The target was TonB, an energy transducer from Prevotella.

Target sequence: MEEKASFPGGSDACLKYIADNLRYPDNCINGVLTGLVIVSFTVNEDGNLSDIKVERTLDHMLDEEVIRVVKSMPKWKPAKLNGKAVKSKYTIPVNFRVSELDK

Starting nanobody, numbered sequentially along the chain: QVQLVESGGGLVQAGGSLRLSCAASGRTLGIIAAGWFRQAPGKEREFVAVVRWSDGRTDYAHSVKGRFTISRDNAKNTVYLQMNSLKPEDTAVYYCAVLNIDRDFNVTLYWGQGTQVTVSS

The two are predicted to dock like this:
Amino acid sequence: MEEKASFPGGSDACLKYIADNLRYPDNCINGVLTGLVIVSFTVNEDGNLSDIKVERTLDHMLDEEVIRVVKSMPKWKPAKLNGKAVKSKYTIPVNFRVSELDK
Amino acid sequence: QVQLVESGGGLVQAGGSLRLSCAASGRTLGIIAAGWFRQAPGKEREFVAVVRWSDGRTDYAHSVKGRFTISRDNAKNTVYLQMNSLKPEDTAVYYCAVLNIDRDFNVTLYWGQGTQVTVSS
């Protein structure tokens, strides 16, 4: 049975890690930047991350910040095939949005 | 989906103080930062203060440094703005803003509806 790679502690822990470590660029806090950044990486059998890259760019400073946060992550739990750890590709689409202002 | 409710605005004489509050509710697990902006009549919305949610690091617009203090209470998902030594030029609608990441990795800047602060001379 195949298991997908996961952040240690699960998806909520991953979310919290990103929230705690993402340093928002000026464009985001000023509300001018919207769009999609797609980052990918390999989760190796030992849980180390490699081949970290932006598949879809939005803004140079933001793209670099997303890469920095991914590079800073602890070891992941690797994917498993029949109980054996295997390499896998993991992709995170990060969508930057501004809510409507209610007036 | 995050909802913001501001409170604490009002009319105050120059030199006085007010404390604004902004409570965030809904899916708030991933708050990255919270802050305050303001918009005076006929002017563009301007940055006032921001706090990083994880560690409480702050930054301020030059015009309010030393007079305003931003803080947050993680347990209550609430950000505060303590405004001291108020001046007539601080008169504006004050807006809360919250930057949040959700489980689908949407990073959304949410805005409150604003609270009026009026400083009379």

All structures and binding effects here were computed estimates and would need experimental confirmation.

## Mutant 1: Gly30→Tyr

Gly30, in the binder's CDR1, only grazed Leu15 and Ala19 on a target helix. Gly30→Tyr was predicted to make the binder superior to the starting design, and this mutant became the reference for comparison. The tyrosine packed against target Leu15 and Lys16 and hydrogen-bonded to Asp12, while binder Leu29 lost its contacts there. A large side chain with a polar tip probably suited this partly charged surface.

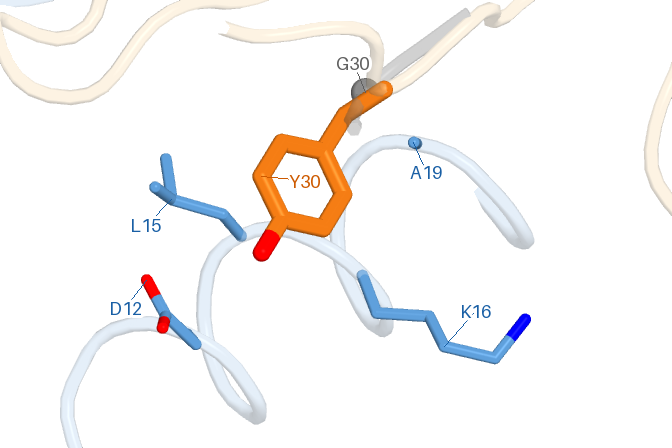
Gly30→Tyr near target Asp12, Leu15, Lys16 and Ala19, with the old side chain gray, the new one orange and target residues blue. Each close-up shows one of several predicted models, with close polar atoms joined by dashes; some don't hold up in repeat predictions, and the text doesn't count them.

## Mutant 2: Leu99→Thr

Binder Leu99, in CDR3, rested against target Tyr24. The predicted effect of Leu99→Thr was an impairment, so the reference stayed. Threonine still reached Tyr24, but being shorter and more polar, it probably covered the ring less well.

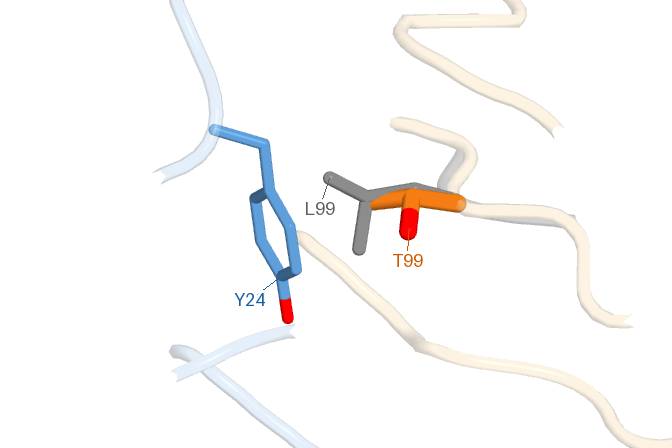
Leu99→Thr beside target Tyr24.

## Mutant 3: Ser54→Arg/Thr108→Lys/Leu109→Asn

In CDR2, Ser54 hydrogen-bonded to the backbone of target Asp20. In CDR3, Thr108 hydrogen-bonded to target Arg97, and Leu109 packed on Ile29 and Asn30 while pairing with the backbone of Arg97 and Ser99. The mutant showed a predicted loss in affinity relative to the reference.

Arg54 kept the serine's contacts, but Lys108 lost the hydrogen bond and brought a positive charge near Arg97. Asn109 gave up the backbone pairing for other hydrogen bonds. Disruption along the target strand was a plausible cause, though no mutation was isolated.

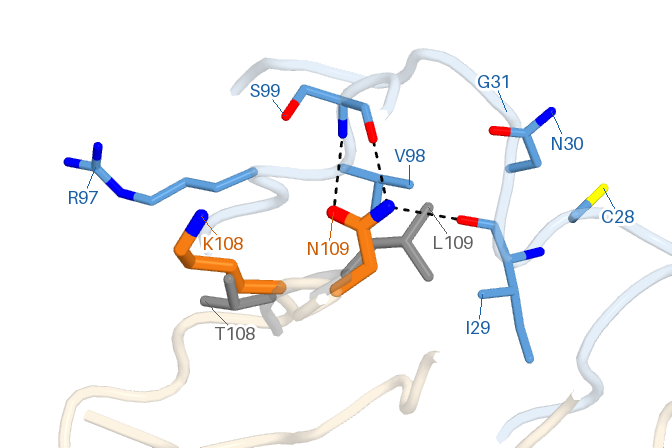
Thr108→Lys/Leu109→Asn with target Ile29, Asn30, Arg97, Val98 and Ser99.

## Mutant 4: Arg103→Glu/Asn106→Gln

In CDR3, Arg103 formed a salt bridge with target Asp12 and packed on Leu15, while Asn106 hydrogen-bonded to target Asn95. Predicted affinity turned out higher, and this mutant became the reference.

Glu103 lost the salt bridge and hardly reached Leu15, and Gln106 kept the bond to Asn95. Meanwhile, binder Phe105 gained contacts with target Cys14, Pro93 and Val94. Better seating of that ring may have outweighed the lost charge pair, but neither mutation could be credited alone.

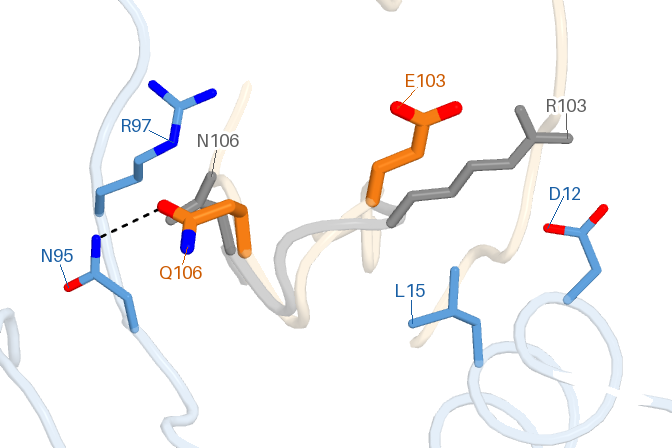
Arg103→Glu/Asn106→Gln with target Asp12, Leu15, Asn95 and Arg97.

## Mutant 5: Leu99→Thr

Leu99 still lay against target Tyr24 in the new reference. Predicted binding by the Leu99→Thr mutant trailed that of the reference. The Tyr24 contact persisted and nothing else shifted. The same result in two backgrounds suggested that leucine's larger nonpolar surface mattered.

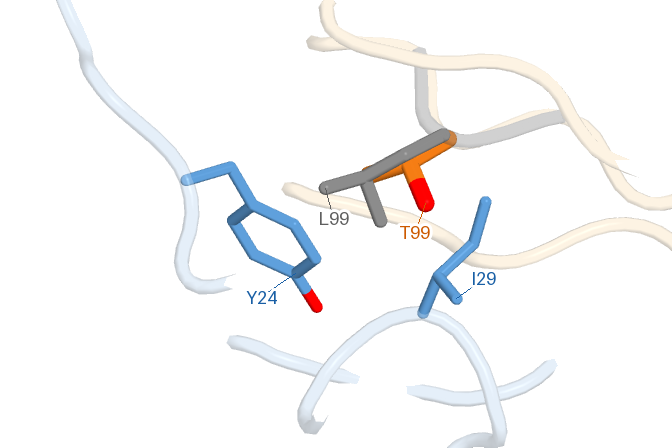
Leu99→Thr near target Tyr24 and Ile29.

## Mutant 6: Leu109→Tyr

Binder Leu109 packed on target Ile29, Asn30 and Val98 and paired with the backbone of Arg97 and Ser99. Leu109→Tyr presumably left binding on par with the reference, which was retained. Tyrosine preserved the pairing, packed on target Val32, Leu33 and Val98, and hydrogen-bonded to Tyr24 and the Leu33 backbone. However, binder Phe37 lost its contacts with target Ile29 and Asn30, so gains and losses may have cancelled.

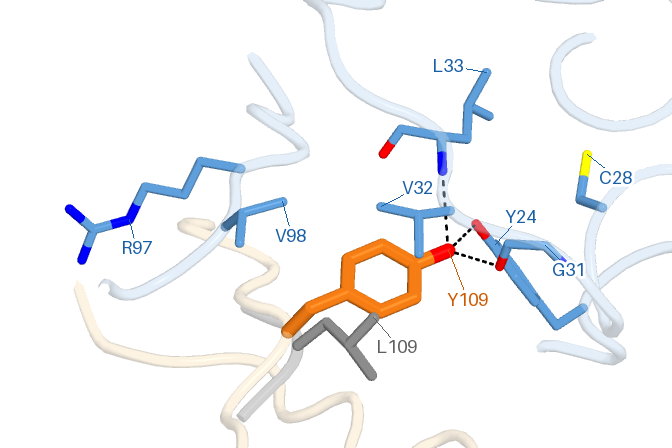
Leu109→Tyr among target Tyr24, Val32, Leu33, Arg97 and Val98.

## Mutant 7: Arg52→Met/Asp104→Leu

Arg52, in CDR2, packed on target Arg23 despite their like charges, and Asp104, in CDR3, only brushed target Pro93. The computed effect on binding was a large impairment. Met52 removed the charge conflict and packed on Arg23 and Tyr24, while Leu104 remained at the margin. Binder Phe105, however, lost target Pro93 and Val94. Any relief from repulsion was apparently outweighed, perhaps by this looser packing.

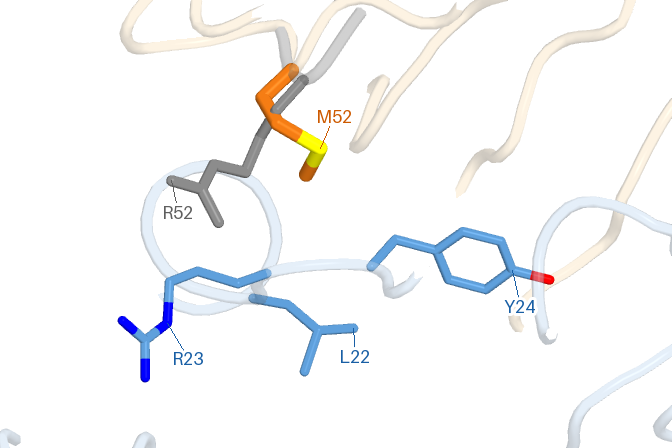
Arg52→Met beside target Leu22, Arg23 and Tyr24.

## Mutant 8: Arg52→Ala/Leu109→Phe

Binder Arg52 lay against target Arg23, and Leu109 against Ile29, Asn30 and Val98. The mutant was expected to lose affinity relative to the reference. Ala52 made no lasting contact, while Phe109 kept the backbone pairing and packed on target Cys28, Gly31 and Val98. Since tyrosine had been tolerated at 109, losing the arginine's packing was a plausible cause, though phenylalanine could also have contributed.

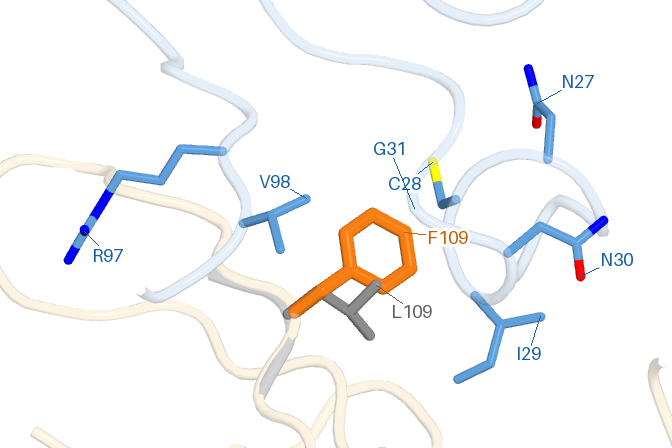
Leu109→Phe with target Cys28, Ile29, Gly31 and Val98.

## Mutant 9: Glu103→Pro/Asp104→Asn/Thr108→Phe

Binder Glu103 and Asp104 lightly touched target Leu15 and Pro93, respectively, and Thr108 hydrogen-bonded to Arg97. Predicted affinity came out far lower. Pro103 packed on Leu15, Asn104 lost contact, and Phe108 lay along target Arg97 to Ser99 without the hydrogen bond. Binder Ile101 also lost target Ile18, and Phe105 lost Pro93. Together, the mutations may have distorted CDR3, with proline restricting its backbone.

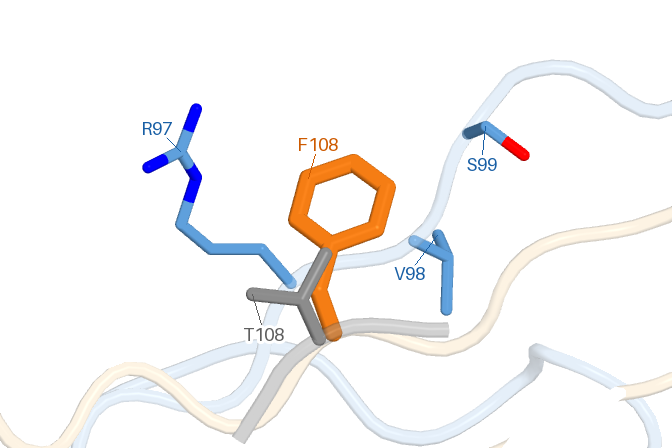
Thr108→Phe along target Arg97, Val98 and Ser99.

## Mutant 10: Asp104→Tyr

Binder Asp104 made only glancing contact with target Pro93. In the predictions, binding by the Asp104→Tyr mutant fell short of the reference. Tyrosine added no contact, and the neighboring Phe105 again lost target Pro93 and Val94. This single mutation suggested that the aspartate worked indirectly, supporting the loop shape that seated Phe105.

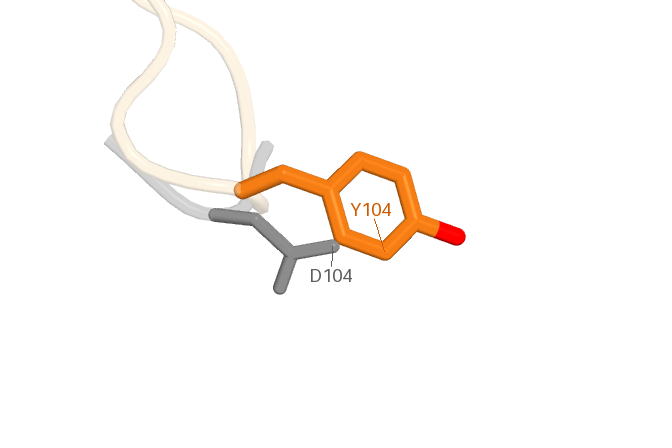
Asp104→Tyr, with no target residue close enough to be drawn.

## Mutant 11: Ala33→Ser/Asp102→Val/Thr108→Ile

Ala33, in CDR1, packed on target Tyr24. In CDR3, Asp102 skimmed target Leu15 and Arg97, and Thr108 hydrogen-bonded to Arg97. These mutations presumably made the binder far inferior to the reference. The mutant could not be placed reliably on the target, so no contacts were available to explain the result. Isoleucine could not have supplied the threonine's side-chain hydrogen bond, but that explanation remained speculative.

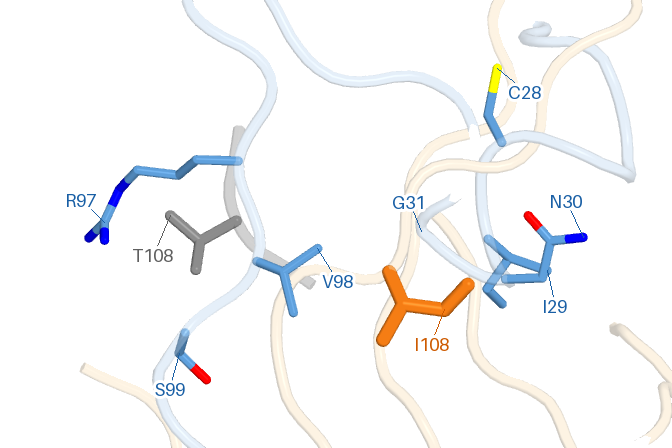
Thr108→Ile near target Ile29, Arg97, Val98 and Ser99, with the mutant laid onto the reference's pose.

## Mutant 12: Asp104→Trp/Gln106→Glu

Binder Asp104 sat at the edge of target Pro93, and Gln106 hydrogen-bonded to Asn95. The pair was a probable impairment in the modelled binding. Glu106 exchanged its Asn95 bond for a salt bridge with target Arg97. Trp104 added nothing, and binder Phe105 once more lost Pro93 and Val94. The new charge pair apparently did not cover these losses.

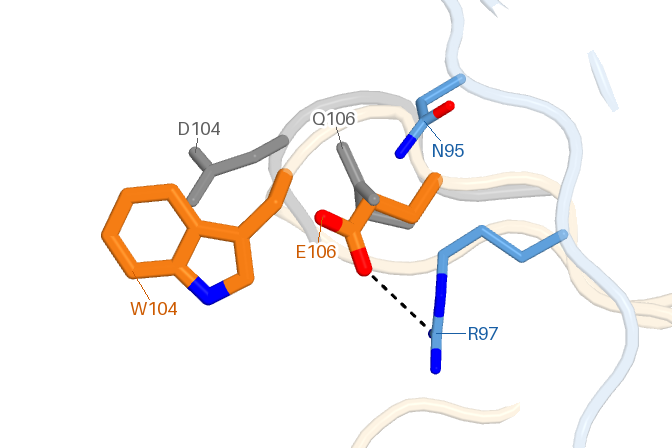
Asp104→Trp/Gln106→Glu with target Asn95 and Arg97.

## Mutant 13: Ile32→Phe/Ala34→Met/Asp102→Leu

In CDR1, Ile32 packed on target Ala19 and Tyr24, and Ala34 just reached Ile29. Binder Asp102 grazed target Leu15 and Arg97. The mutant showed a computed loss in affinity relative to the reference.

Phe32 packed on target Ile18, Ala19 and Leu22 but left Tyr24, while Met34 and Leu102 gained nothing. Binder Ser54 also lost its hydrogen bond to target Asp20. The combined bulk may have shifted the binder on the helix.

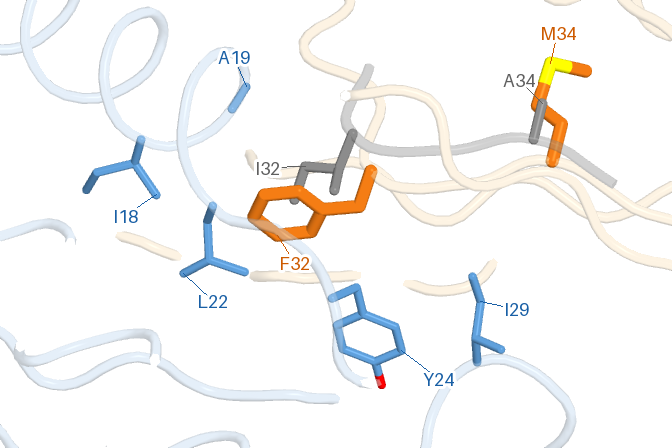
Ile32→Phe/Ala34→Met with target Ile18, Ala19, Leu22, Tyr24 and Ile29.

## Mutant 14: Ala33→Gly/Phe105→Trp

Binder Ala33 touched target Tyr24. Phe105 lay between the target's helix (Cys14, Leu15, Ile18) and strand (Ile92 to Val94), pairing with the Asn95 backbone. Predicted affinity was lower after these mutations.

Gly33 lost Tyr24, and Trp105 kept all of the phenylalanine's contacts except Pro93. Binder Ile101 also lost target Leu15, and Ser54 its bond to Asp20. Either a gap at 33 or an oversized ring at 105 could have been responsible.

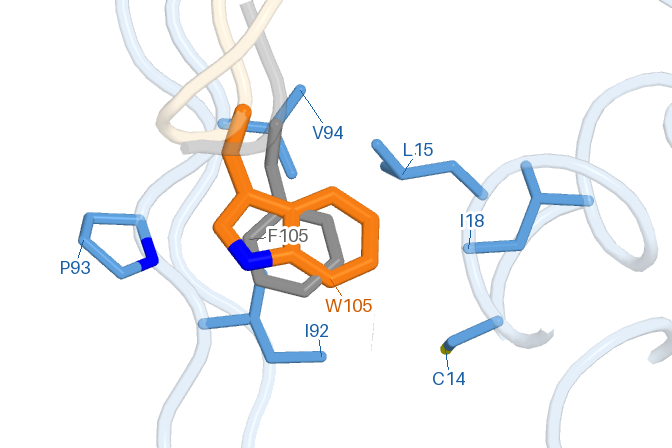
Phe105→Trp among target Cys14, Leu15, Ile18, Ile92, Pro93 and Val94.

## Mutant 15: Ile32→Thr

Binder Ile32 packed on target Ala19 and Tyr24. Modelled binding by the Ile32→Thr mutant trailed far behind the reference. Threonine touched the same residues, although binder Phe105 lost target Pro93 and Leu109 lost Ile29. The contacts did not fully explain so large a drop. Placing a hydroxyl in a nonpolar patch may have been costly.

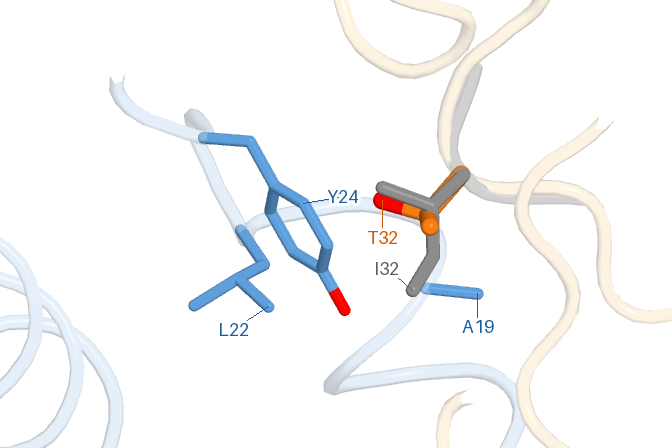
Ile32→Thr beside target Ala19, Leu22 and Tyr24.

## Mutant 16: Leu99→Val/Asp104→Asn/Leu109→Ser

Binder Leu99 packed on target Tyr24, Asp104 brushed Pro93, and Leu109 packed on Ile29, Asn30 and Val98. The mutations were predicted to make the binder far inferior to the reference.

Val99 touched Tyr24 and Ile29. Ser109 kept the backbone pairing and Val98 contact, but traded its other packing for a hydrogen bond to the Ile29 backbone. Asn104 stayed marginal, and binder Phe105 lost Pro93 and Val94. Shrinking both leucines probably compounded a disturbance of the loop.

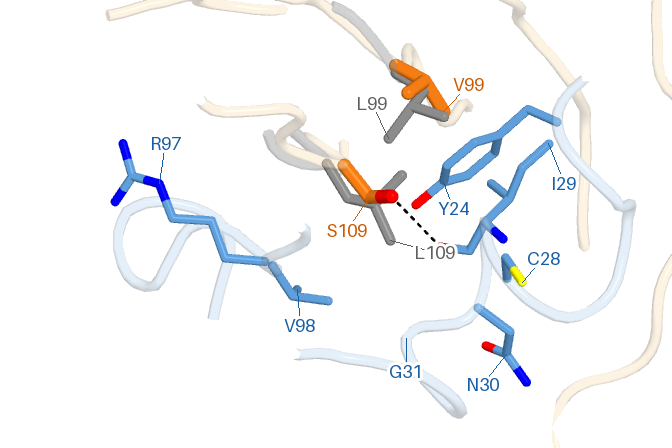
Leu99→Val/Leu109→Ser with target Tyr24, Ile29, Asn30 and Val98.

## Mutant 17: Val107→Ile

Val107, in CDR3, paired with the backbone of target Asn95 and Arg97 and packed on Phe96. Val107→Ile was a probable wash for predicted binding, so valine stayed. Isoleucine kept these interactions and also reached target Val94. Both β-branched residues suit a strand, and the backbone bonds probably mattered more than an extra methylene.

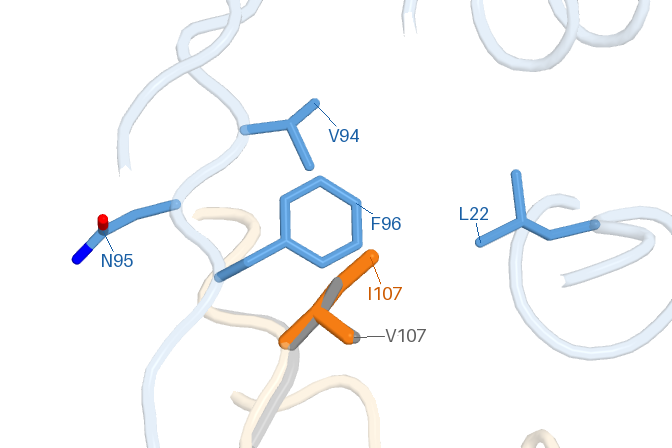
Val107→Ile near target Leu22, Val94, Asn95 and Phe96.

## Mutant 18: Tyr30→Arg/Ser54→Ile/Arg57→Ser

Binder Tyr30 packed on target Leu15 and Lys16, Ser54 hydrogen-bonded to the Asp20 backbone, and Arg57, in CDR2, had no stable contact. The mutant showed a predicted gain in affinity and became the reference.

Arg30 formed a salt bridge with target Asp12 while still packing on Leu15. Ile54 gave up the hydrogen bond but packed on Asp20, Asn21 and Arg23. Ser57 hydrogen-bonded to Arg23, and binder Arg52 gained a bond to the Tyr24 backbone. Better charge matching and broader packing probably helped, though the individual contributions were not separated.

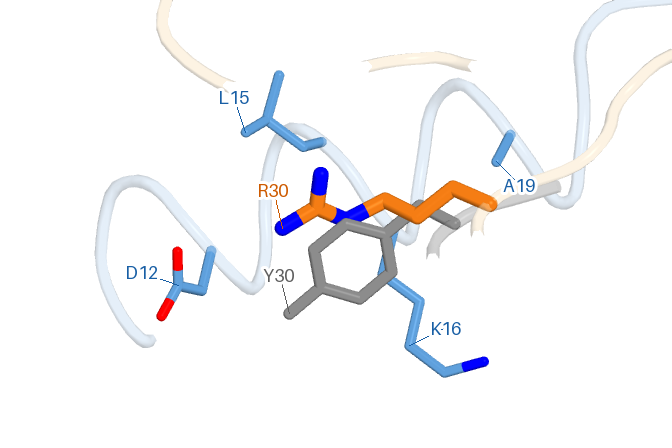
Tyr30→Arg with target Asp12, Leu15, Lys16 and Ala19.

## The resulting design

Mutant 18 was the best overall, with a confidently modelled interface and predicted binding far better than the starting design's. It carried Gly30→Arg/Ser54→Ile/Arg57→Ser/Arg103→Glu/Asn106→Gln.

Final sequence: QVQLVESGGGLVQAGGSLRLSCAASGRTLRIIAAGWFRQAPGKEREFVAVVRWIDGSTDYAHSVKGRFTISRDNAKNTVYLQMNSLKPEDTAVYYCAVLNIDEDFQVTLYWGQGTQVTVSS

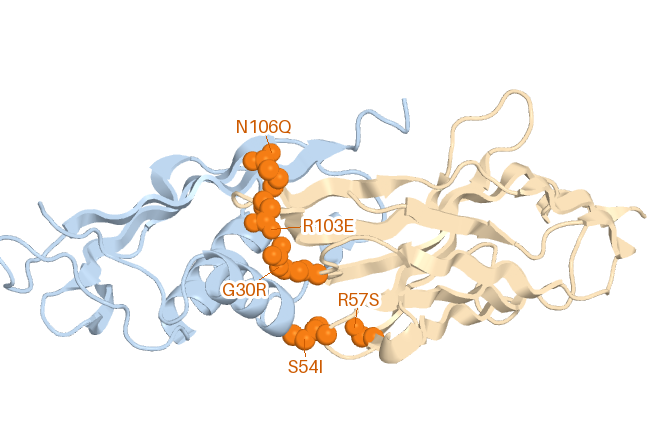
The final complex, with the target pale blue, the binder pale orange and side chains differing from the start as orange spheres.

## What the target wanted

The predictions favored a CDR3 running along the target strand, with binder residues 105, 107 and 109 pairing with the backbone of Asn95, Arg97 and Ser99. The preferred side chains were phenylalanine at 105, valine or isoleucine at 107, and leucine or tyrosine at 109. Binder Gln106 and Thr108 supplied hydrogen bonds to target Asn95 and Arg97.

On the target helix and the loop after it, the predictions favored nonpolar packing from binder Ile32, Leu99 and Ile101, and a large residue at 30 able to cover target Leu15 and bond to Asp12. In the best design, binder Ile54, Asp55 and Ser57 met target Arg23 with packing, a salt bridge and a hydrogen bond, while Arg52 paired with target Asp26.

The predictions disfavored threonine at binder positions 32 and 99. Small polar residues at 109 and replacements of Arg52 or Thr108 also fared poorly, although only in combinations. Finally, they argued against replacing binder Asp104: it hardly touched the target, yet every mutant that changed it loosened Phe105 and was predicted to bind less well.